Tuning a minibinder against an Anaerolinea JAB domain protein

The starting design is a 70-residue helical minibinder, set mainly against one helix and a nearby loop of a JAB domain-containing protein from Anaerolinea.

Target sequence: MRFPEDMVEQILNHMQGNLQEERCGLIGGVNGEAHLFLPITNILHSPTRFRMDASEQWQAFQTFEAQGLELMAIVHSHPNGPSVPSPTDLAEFAYPGVLYLIAAPTAEGWQLRGFWLDEGQIREEGLEISRNASS

Starting binder sequence: MTEDERLFKLVIQTLRFNSKDPKGFDKFIKENEEEIKKDFIEVLKKEYSDEAIVDFVDEFFEKYPQFAKN

Predicted complex (target, then binder):
């Protein structure tokens, strides 16, 4: 799963925009390459839970379809850690074929980690971060 | 593909994404697709807007709470 370096920076900047709540977004891509990050409002305004705004979510799916992208990943923050999916994440989000990204603080700064959630199991995916090409 | 069929596929994707049981949801859709599509098309006939589609999504989870997240 490949992510442009500047997209990872956009994601981490968005996730740090308010440390009193989880922040979230959707990533559209094709053939394992991320092409578009869309930030989505967390309507719960909670540091430990998120629920995406329904209208923004619908608009995101339309945007992906219009650009020939598929839903590739879901991303949200754990502003107080840990940098892994919670039991609630696993129970409520077992979405086959969609990567689950967690943005969380570490001693070296905010880090993005990816996971596959399936059948009550968590498997980490190593993220390939590519330099942004000018063309 | 017609515009109504395109929107129906997108709304099913939206419903699936918001379901707590995606595999059970897929089976349910396979078994009930024609009824759900009919209901969706009737919504579009009344109001062809993003708000009407979001309302349809909300009403789906009121009607089928077994798929609603907490």
């Amino acid at each position: 799963m490949r992510f442009p370096e500047d997209m990872v920076e956009q994601i981490l900047n968005h996730m740090q925009g308010n440390l009193q709540e989880e922040r979230c977004g959707l990533i559209g891509g094709v053939n394992g390459e991320a092409h578009l990050f869309l930030p989505i409002t967390n309507i719960l305004h909670s540091p430990t839970r998120f629920r995406m705004d329904a209208s923004e979510q619908w608009q995101a799916f339309q945007t992906f379809e219009a650009q020939g992208l598929e839903l590739m990943a879901i991303v949200h923050s754990h502003p107080n850690g840990p940098s892994v999916p919670s039991p609630t994440d696993l129970a409520e989000f077992a979405y086959p074929g969609v990567l689950y990204l967690i943005a969380a603080p570490t001693a070296e700064g905010w880090q993005l980690r990816g996971f596959w959630l399936d059948e009550g199991q968590i498997r980490e995916e190593g993220l390939e971060i590519s330099r942004n090409a000018s063309s | 593909m017609t515009e109504d069929e395109r929107l129906f596929k997108l709304v099913i994707q939206t419903l699936r994404f918001n379901s707590k049981d995606p595999k059970g949801f897929d089976k349910f859709i396979k078994e009930n697709e024609e009824e759900i599509k009919k209901d969706f098309i009737e919504v579009l006939k009344k109001e062809y807007s993003d708000e009407a589609i979001v309302d349809f999504v909300d009403e789906f989870f009121e009607k089928y709470p077994q798929f609603a997240k907490n």

The binder's first helix lays L7, L10 and V11 against the target's W58, and Q13 and T14 against its F61. Binder F17 reaches into a mostly hydrophobic pocket, N18 hydrogen-bonds to target Q57, and R6 forms a salt bridge with target E65. The second helix touches target Y95 through P22, while the third brings D50 and I53 to target W58, and V54 to target A54 and S55.

All structures and binding outcomes here are computed, not measured. Mutations are always in the binder, and each variant is compared with the parent, the best design up to that point.

1. How does R16Q look for binding? Prediction: unremarkable, with binding about the same. In the first helix, the binder's arginine lies against target Y95, whereas the shorter glutamine only grazes the ring. That contact seems to contribute little, and R16 stays.

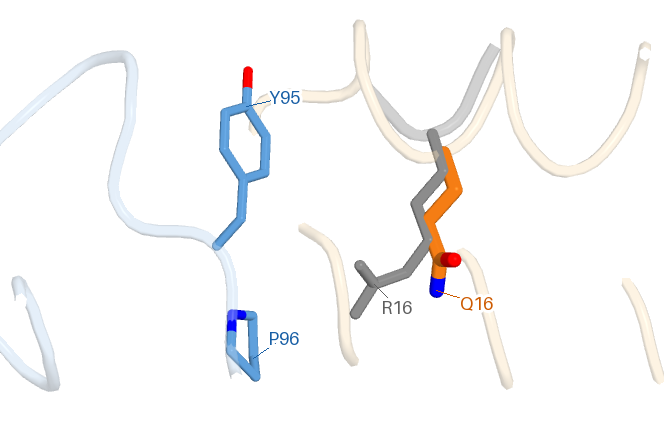
R16Q beside target Y95 and P96, with the old side chain in gray, the new one in orange and target residues in blue. The close-ups each come from a single predicted structure, whose polar contacts are dashed; only those that persist from model to model count as bonds in the text.

2. Real talk, is D50Q bad news for binding? Prediction: yes, binding suffers. The binder's D50, in the third helix, hydrogen-bonds to target W58 and Q62. Glutamine still rests on the tryptophan but makes neither bond, perhaps because its longer, neutral side chain is a less well-placed acceptor. The parent keeps D50.

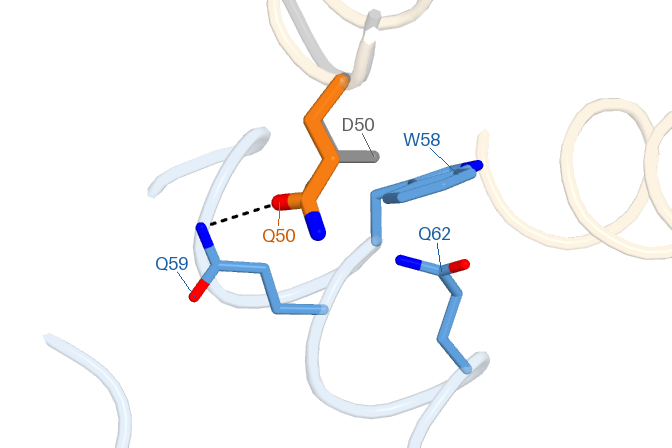
D50Q with target W58, Q59 and Q62.

3. Suppose D50S were present. Would the design become a poorer binder? Prediction: yes, a poorer one. Serine hardly reaches target W58 or Q62, giving up both the hydrogen bonds and the packing. With a longer and a shorter polar residue both falling behind, aspartate's reach and charge appear to suit this spot.

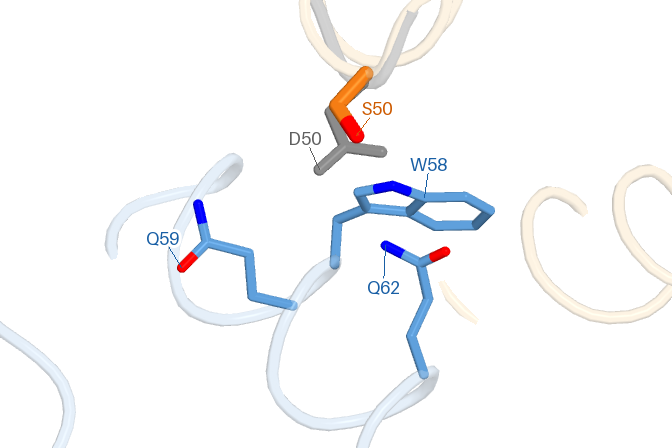
D50S with target W58, Q59 and Q62.

4. Assuming the F17L variant were built, would it beat the parent? Prediction: most likely, yes. The binder's phenylalanine sits among target L26, M52, Q57, F61, L71, I74 and Y95. Leucine keeps these neighbors except L71 and gains a backbone hydrogen bond to Y95, though binder D50 loses its bond to target Q62. A smaller hydrophobic side chain may settle more comfortably here. F17L is carried forward.

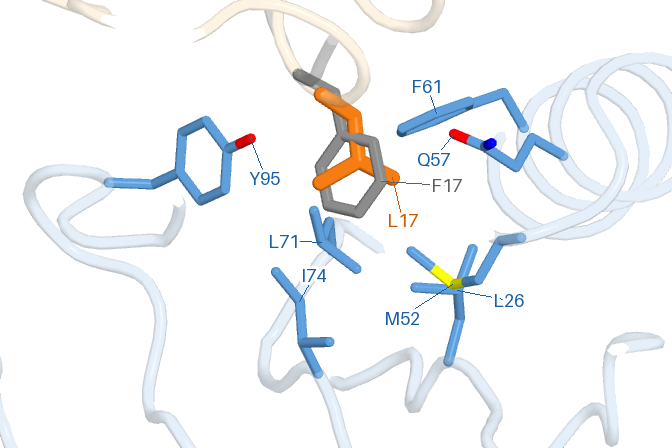
F17L among target L26, M52, Q57, F61, L71, I74 and Y95.

5. What is T14L/L17M/V54I/N70R likely to do to binding? Prediction: likely next to nothing. Binder L14 extends the threonine's contact with target F61 to A54, Q57 and W58. However, binder M17 loses target L26, and I54 loses target W58. At the binder's tail, R70 gives up backbone hydrogen bonds to target R49 and R51 and puts positive charge near the latter. Gains and losses may cancel, and the parent stands.

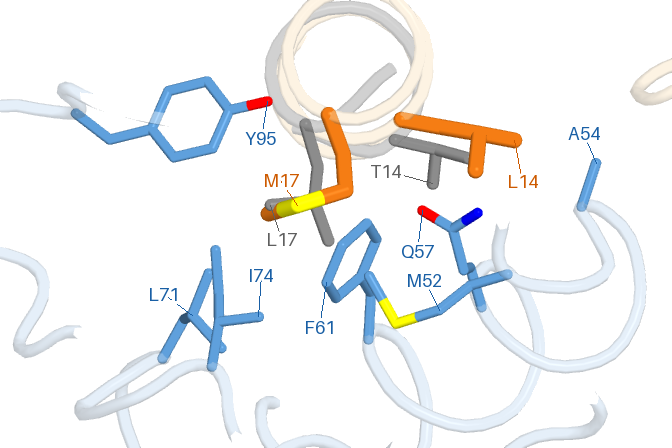
L17M and T14L with target M52, A54, Q57, F61, L71, I74 and Y95.

6. Should I expect R6Y/V11L/T14F/K23H to boost binding? Prediction: no, expect a decline. Binder Y6 loses the salt bridge to target E65, and H23 trades those to target D118 and E119 for a hydrogen bond to D118 and contact with P96. Binder L11 only brushes target W58, while F14 spreads across target A54, Q57, W58 and F61. The lost charge pairs or the bulky phenylalanine could be responsible. None is kept.

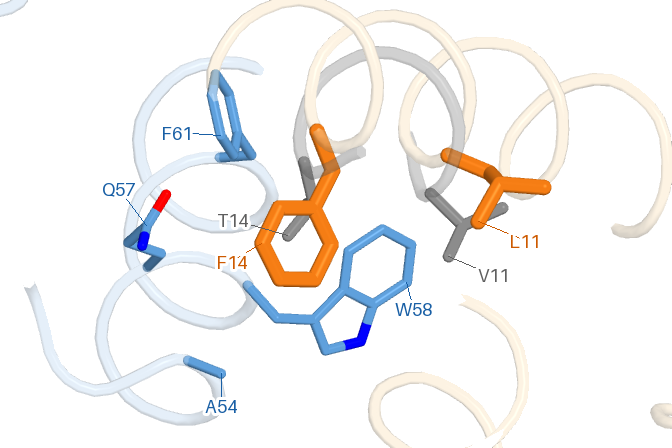
T14F and V11L with target A54, Q57, W58 and F61.

7. How does N18I look for binding? Prediction: very poor; binding deteriorates sharply. The binder's asparagine, next to the pocket residue L17, hydrogen-bonds to target Q57. Isoleucine has no polar group to do so and scarcely touches it, and binder L17 also slips off target M52. This lone mutation suggests the hydrogen bond is an important anchor, and N18 stays.

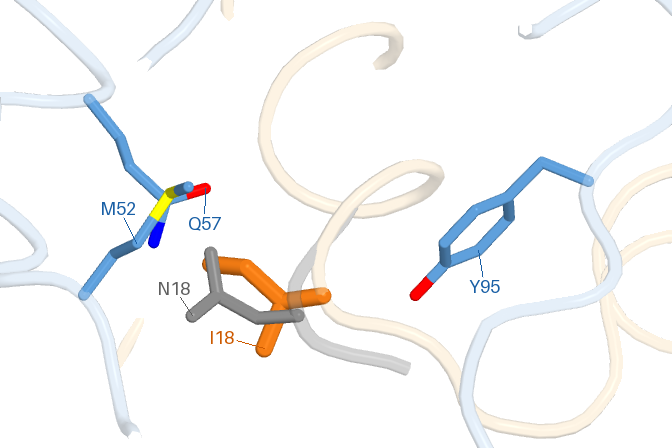
N18I with target M52, Q57 and Y95.

8. Real talk, is R6Y/T14M/V54N/D58W bad news for binding? Prediction: yes, binding suffers badly. The variant cannot be placed reliably on the target, so its contacts offer no explanation. It removes the binder's arginine partner for target E65, turns the hydrophobic V54 polar, and adds bulk at binder positions 14 and 58. No one mutation can be blamed, and the set is dropped.

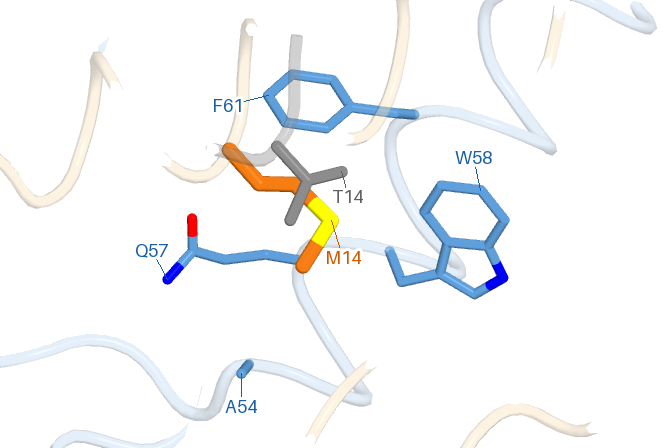
T14M with target A54, Q57, W58 and F61.

9. Suppose T14L alone were present. Would the design become a poorer binder? Prediction: no, a better one. Where the binder's threonine meets only target F61, leucine also lies against Q57 and W58. A larger nonpolar side chain plausibly covers this aromatic surface better, and binder Y48 gains a hydrogen bond to target Q62. Its companions in variant 5 may have masked the benefit. T14L joins the parent.

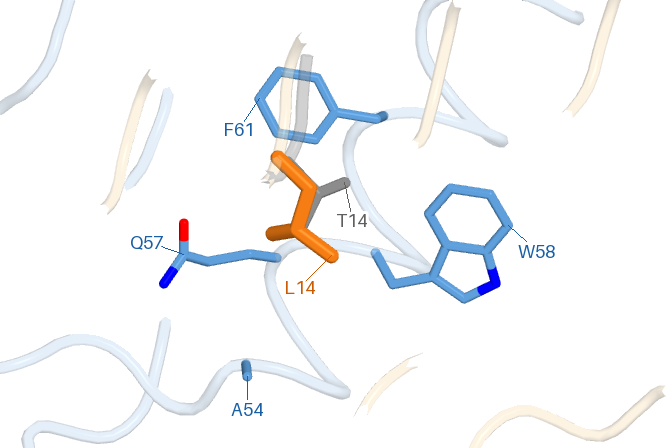
T14L with target A54, Q57, W58 and F61.

10. Assuming the V54W variant were built, would it beat the parent? Prediction: probably not; it would fall far short. The tryptophan keeps the valine's contacts with target A54 and S55 and adds W58. Yet binder D50 stops packing on target W58, and hydrogen bonds from binder S19 to target Y95 and binder Y48 to target Q62 disappear. The large ring seems to push its surroundings out of place, so V54 stays.

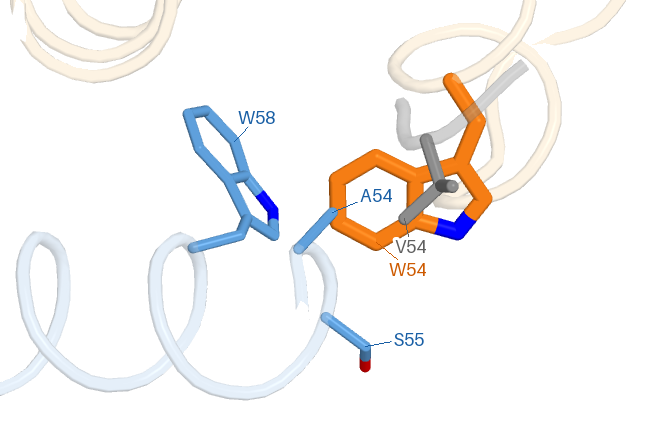
V54W with target A54, S55 and W58.

11. What is L7N/Q13R/L17N/N70I likely to do to binding? Prediction: likely diminish it. Binder N17 hydrogen-bonds to target Q57 but loses the leucine's contacts with L26, M52, L71 and I74. Binder N7 largely leaves target W58, R13 still leans on target F61, and I70 keeps its backbone bond to target R49 but not R51. Polar residues at two hydrophobic sites are a plausible cause. The parent is unchanged.

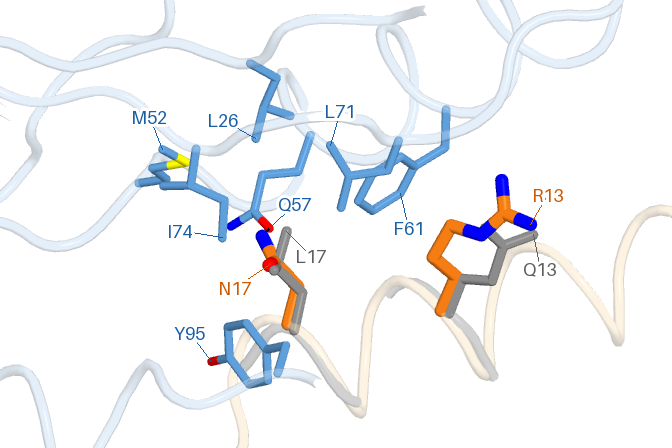
L17N and Q13R with target L26, M52, Q57, F61, L71, I74 and Y95.

12. Should I expect V57F to boost binding? Prediction: no, expect about the same. The binder's third-helix valine has no consistent contact with the target, while phenylalanine reaches target A54. Elsewhere, binder K23 loses its salt bridge to target D118. The ring fits but brings no net gain by itself, so it is not adopted here.

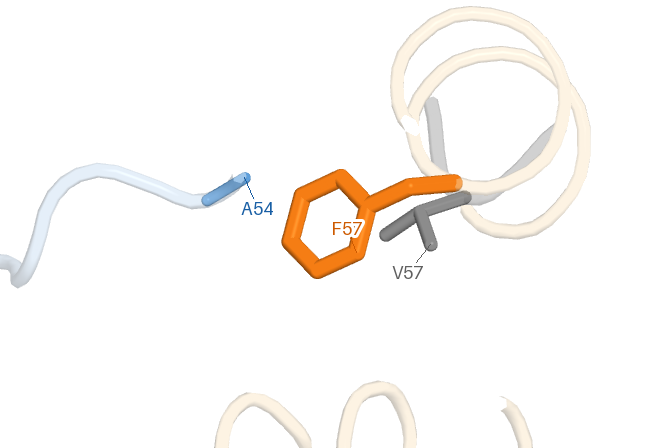
V57F beside target A54.

13. How does R6E/L7V/R16K/K23E look for binding? Prediction: poor; binding deteriorates. Binder E6 puts a negative charge beside target E65, and E23 gives up the salt bridges to target D118 and E119. Binder V7 still meets target W58 and K16 lies on target Y95, but backbone hydrogen bonds from binder L17 and S19 to that tyrosine vanish. Acids facing acids are the likely problem, though untested separately. The set is dropped.

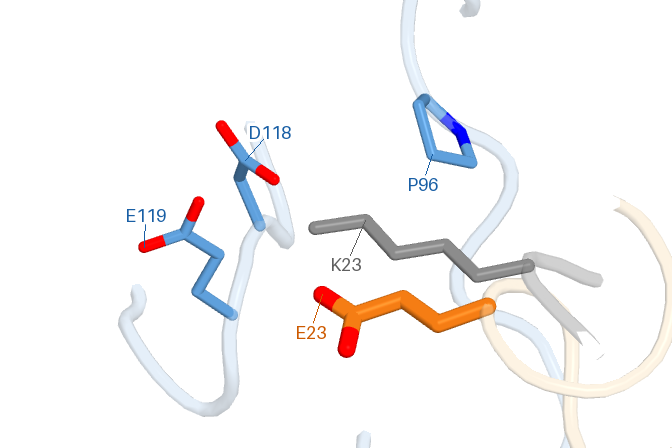
K23E with target P96, D118 and E119.

14. Real talk, is P22L/V54I/V57F/D58F bad news for binding? Prediction: no, good news, as binding rises. In the second helix, binder L22 adds target P96 to the proline's contact with Y95. In the third, I54 adds target W58, while F57 and F58 both reach target A54 from positions that had no stable contact. Broader hydrophobic coverage may explain the gain, but V57F alone was neutral and no single mutation can take credit. All four are carried forward.

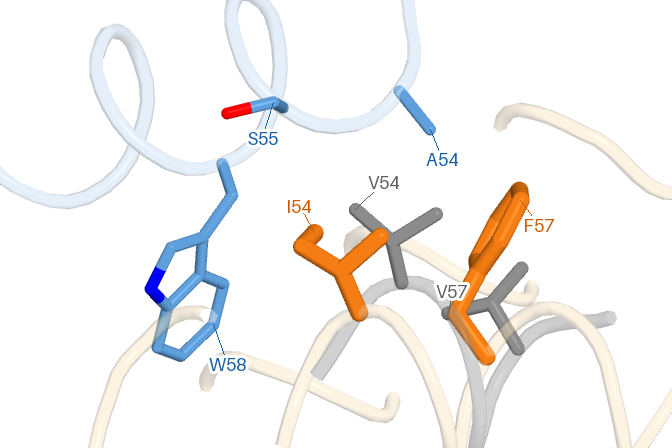
V54I and V57F with target A54, S55 and W58.

15. Suppose V11L were present. Would the design become a poorer binder? Prediction: no, about as good as before. In this parent the binder's valine only skims target W58, and leucine does the same. The extra carbon apparently finds nothing more to cover, so V11 stays.

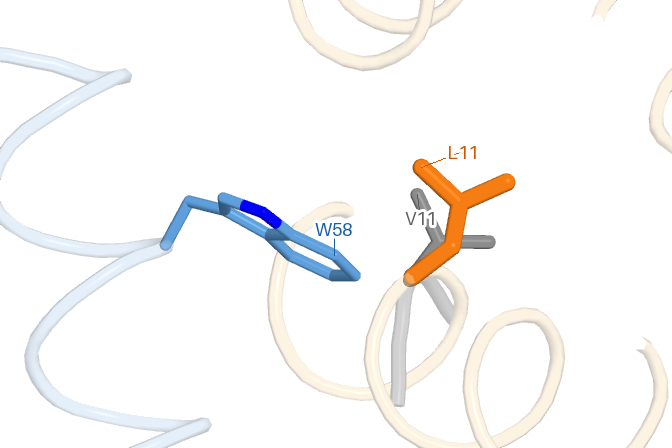
V11L beside target W58.

16. Assuming the R16Y/L17F/N18L/N70H variant were built, would it beat the parent? Prediction: probably not; it would trail by a wide margin. Binder L18 loses the hydrogen bond to target Q57, and H70 swaps backbone bonds to target R49 and R51 for packing on R51. Binder F17 meets the same pocket residues as leucine and adds a backbone bond to target Y95, which Y16 only grazes. Earlier single mutations cast suspicion on the loss of N18 and the return of F17. Nothing is kept.

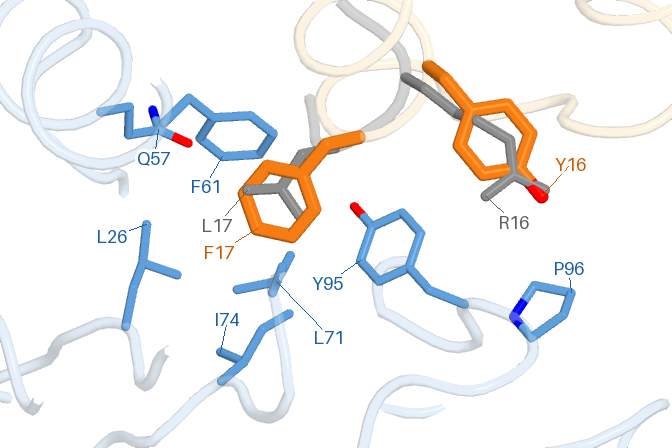
L17F and R16Y with target L26, Q57, F61, L71, I74, Y95 and P96.

17. What is F58Y likely to do to binding? Prediction: likely nothing much. Either ring at this third-helix position rests on target A54, and the tyrosine's hydroxyl finds no partner on the target. The parent keeps F58.

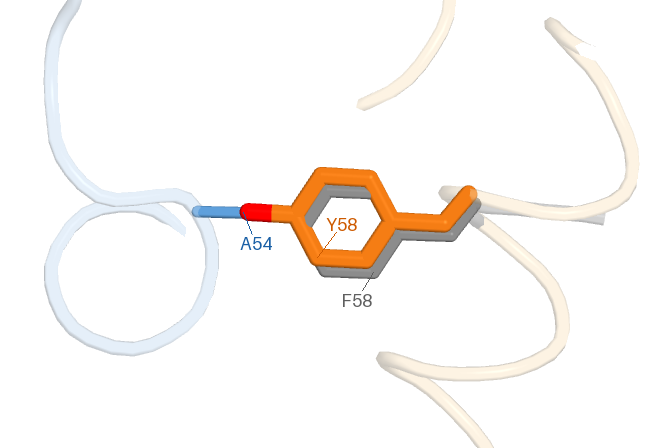
F58Y beside target A54.

18. Should I expect L7T/R16S/L17P/D50S to boost binding? Prediction: no, expect a steep decline. No dependable binding pose emerges, so any explanation is an inference. Proline could disrupt the binder's first helix at its pocket residue, while L7T and D50S shrink side chains that meet target W58. D50S was already unfavorable alone. The parent stands.

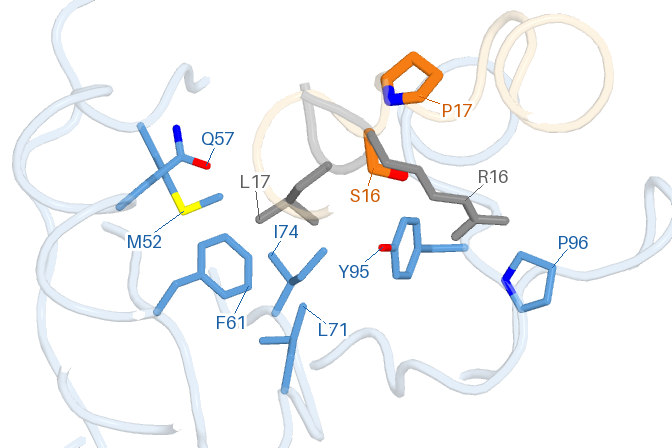
L17P and R16S, with the variant laid onto the parent's pose, near target M52, Q57, F61, L71, I74, Y95 and P96.

The best design overall is variant 14, which carries T14L/F17L/P22L/V54I/V57F/D58F. It is predicted to bind far better than the start, with a confidently modelled interface.

Final binder sequence: MTEDERLFKLVIQLLRLNSKDLKGFDKFIKENEEEIKKDFIEVLKKEYSDEAIIDFFFEFFEKYPQFAKN

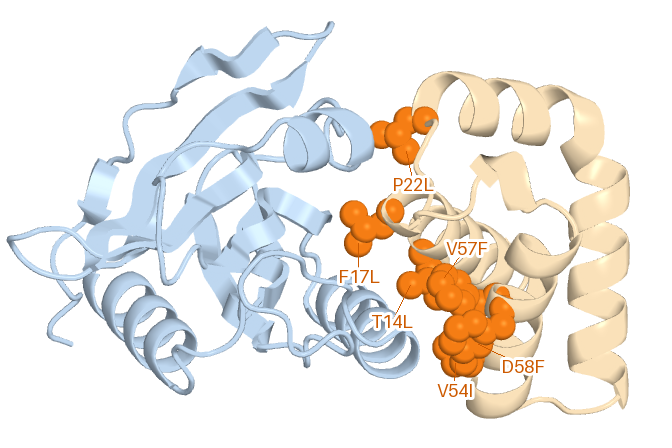
The final complex, with the target in pale blue, the binder in pale orange and side chains that differ from the start as orange spheres.

For this target, the predictions favor a hydrophobic face with well-placed polar anchors. Leucine is preferred at binder position 14, against target Q57, W58 and F61, and at position 17, in the pocket lined by target L26, F61, L71, I74 and Y95. Binder L7, L10 and I53 complete the cover over target W58. Binder L22, on target Y95 and P96, and I54, F57 and F58, around target A54, are favored as a group, with tyrosine about as good at 58.

The best-supported anchors are binder N18, bonding to target Q57, and D50, bonding to target W58. The predictions also lean toward keeping binder R6 opposite target E65 and N70 beside target R49 and R51, though these were only changed alongside other residues. Binder positions 11 and 16 tolerate the modest single swaps tried.

They disfavor a hydrophobic residue at binder position 18, glutamine or serine at 50, and tryptophan at 54. On the weaker evidence of combined mutations, they also argue against asparagine or proline at 17 and against acidic side chains facing the target's E65, D118 and E119.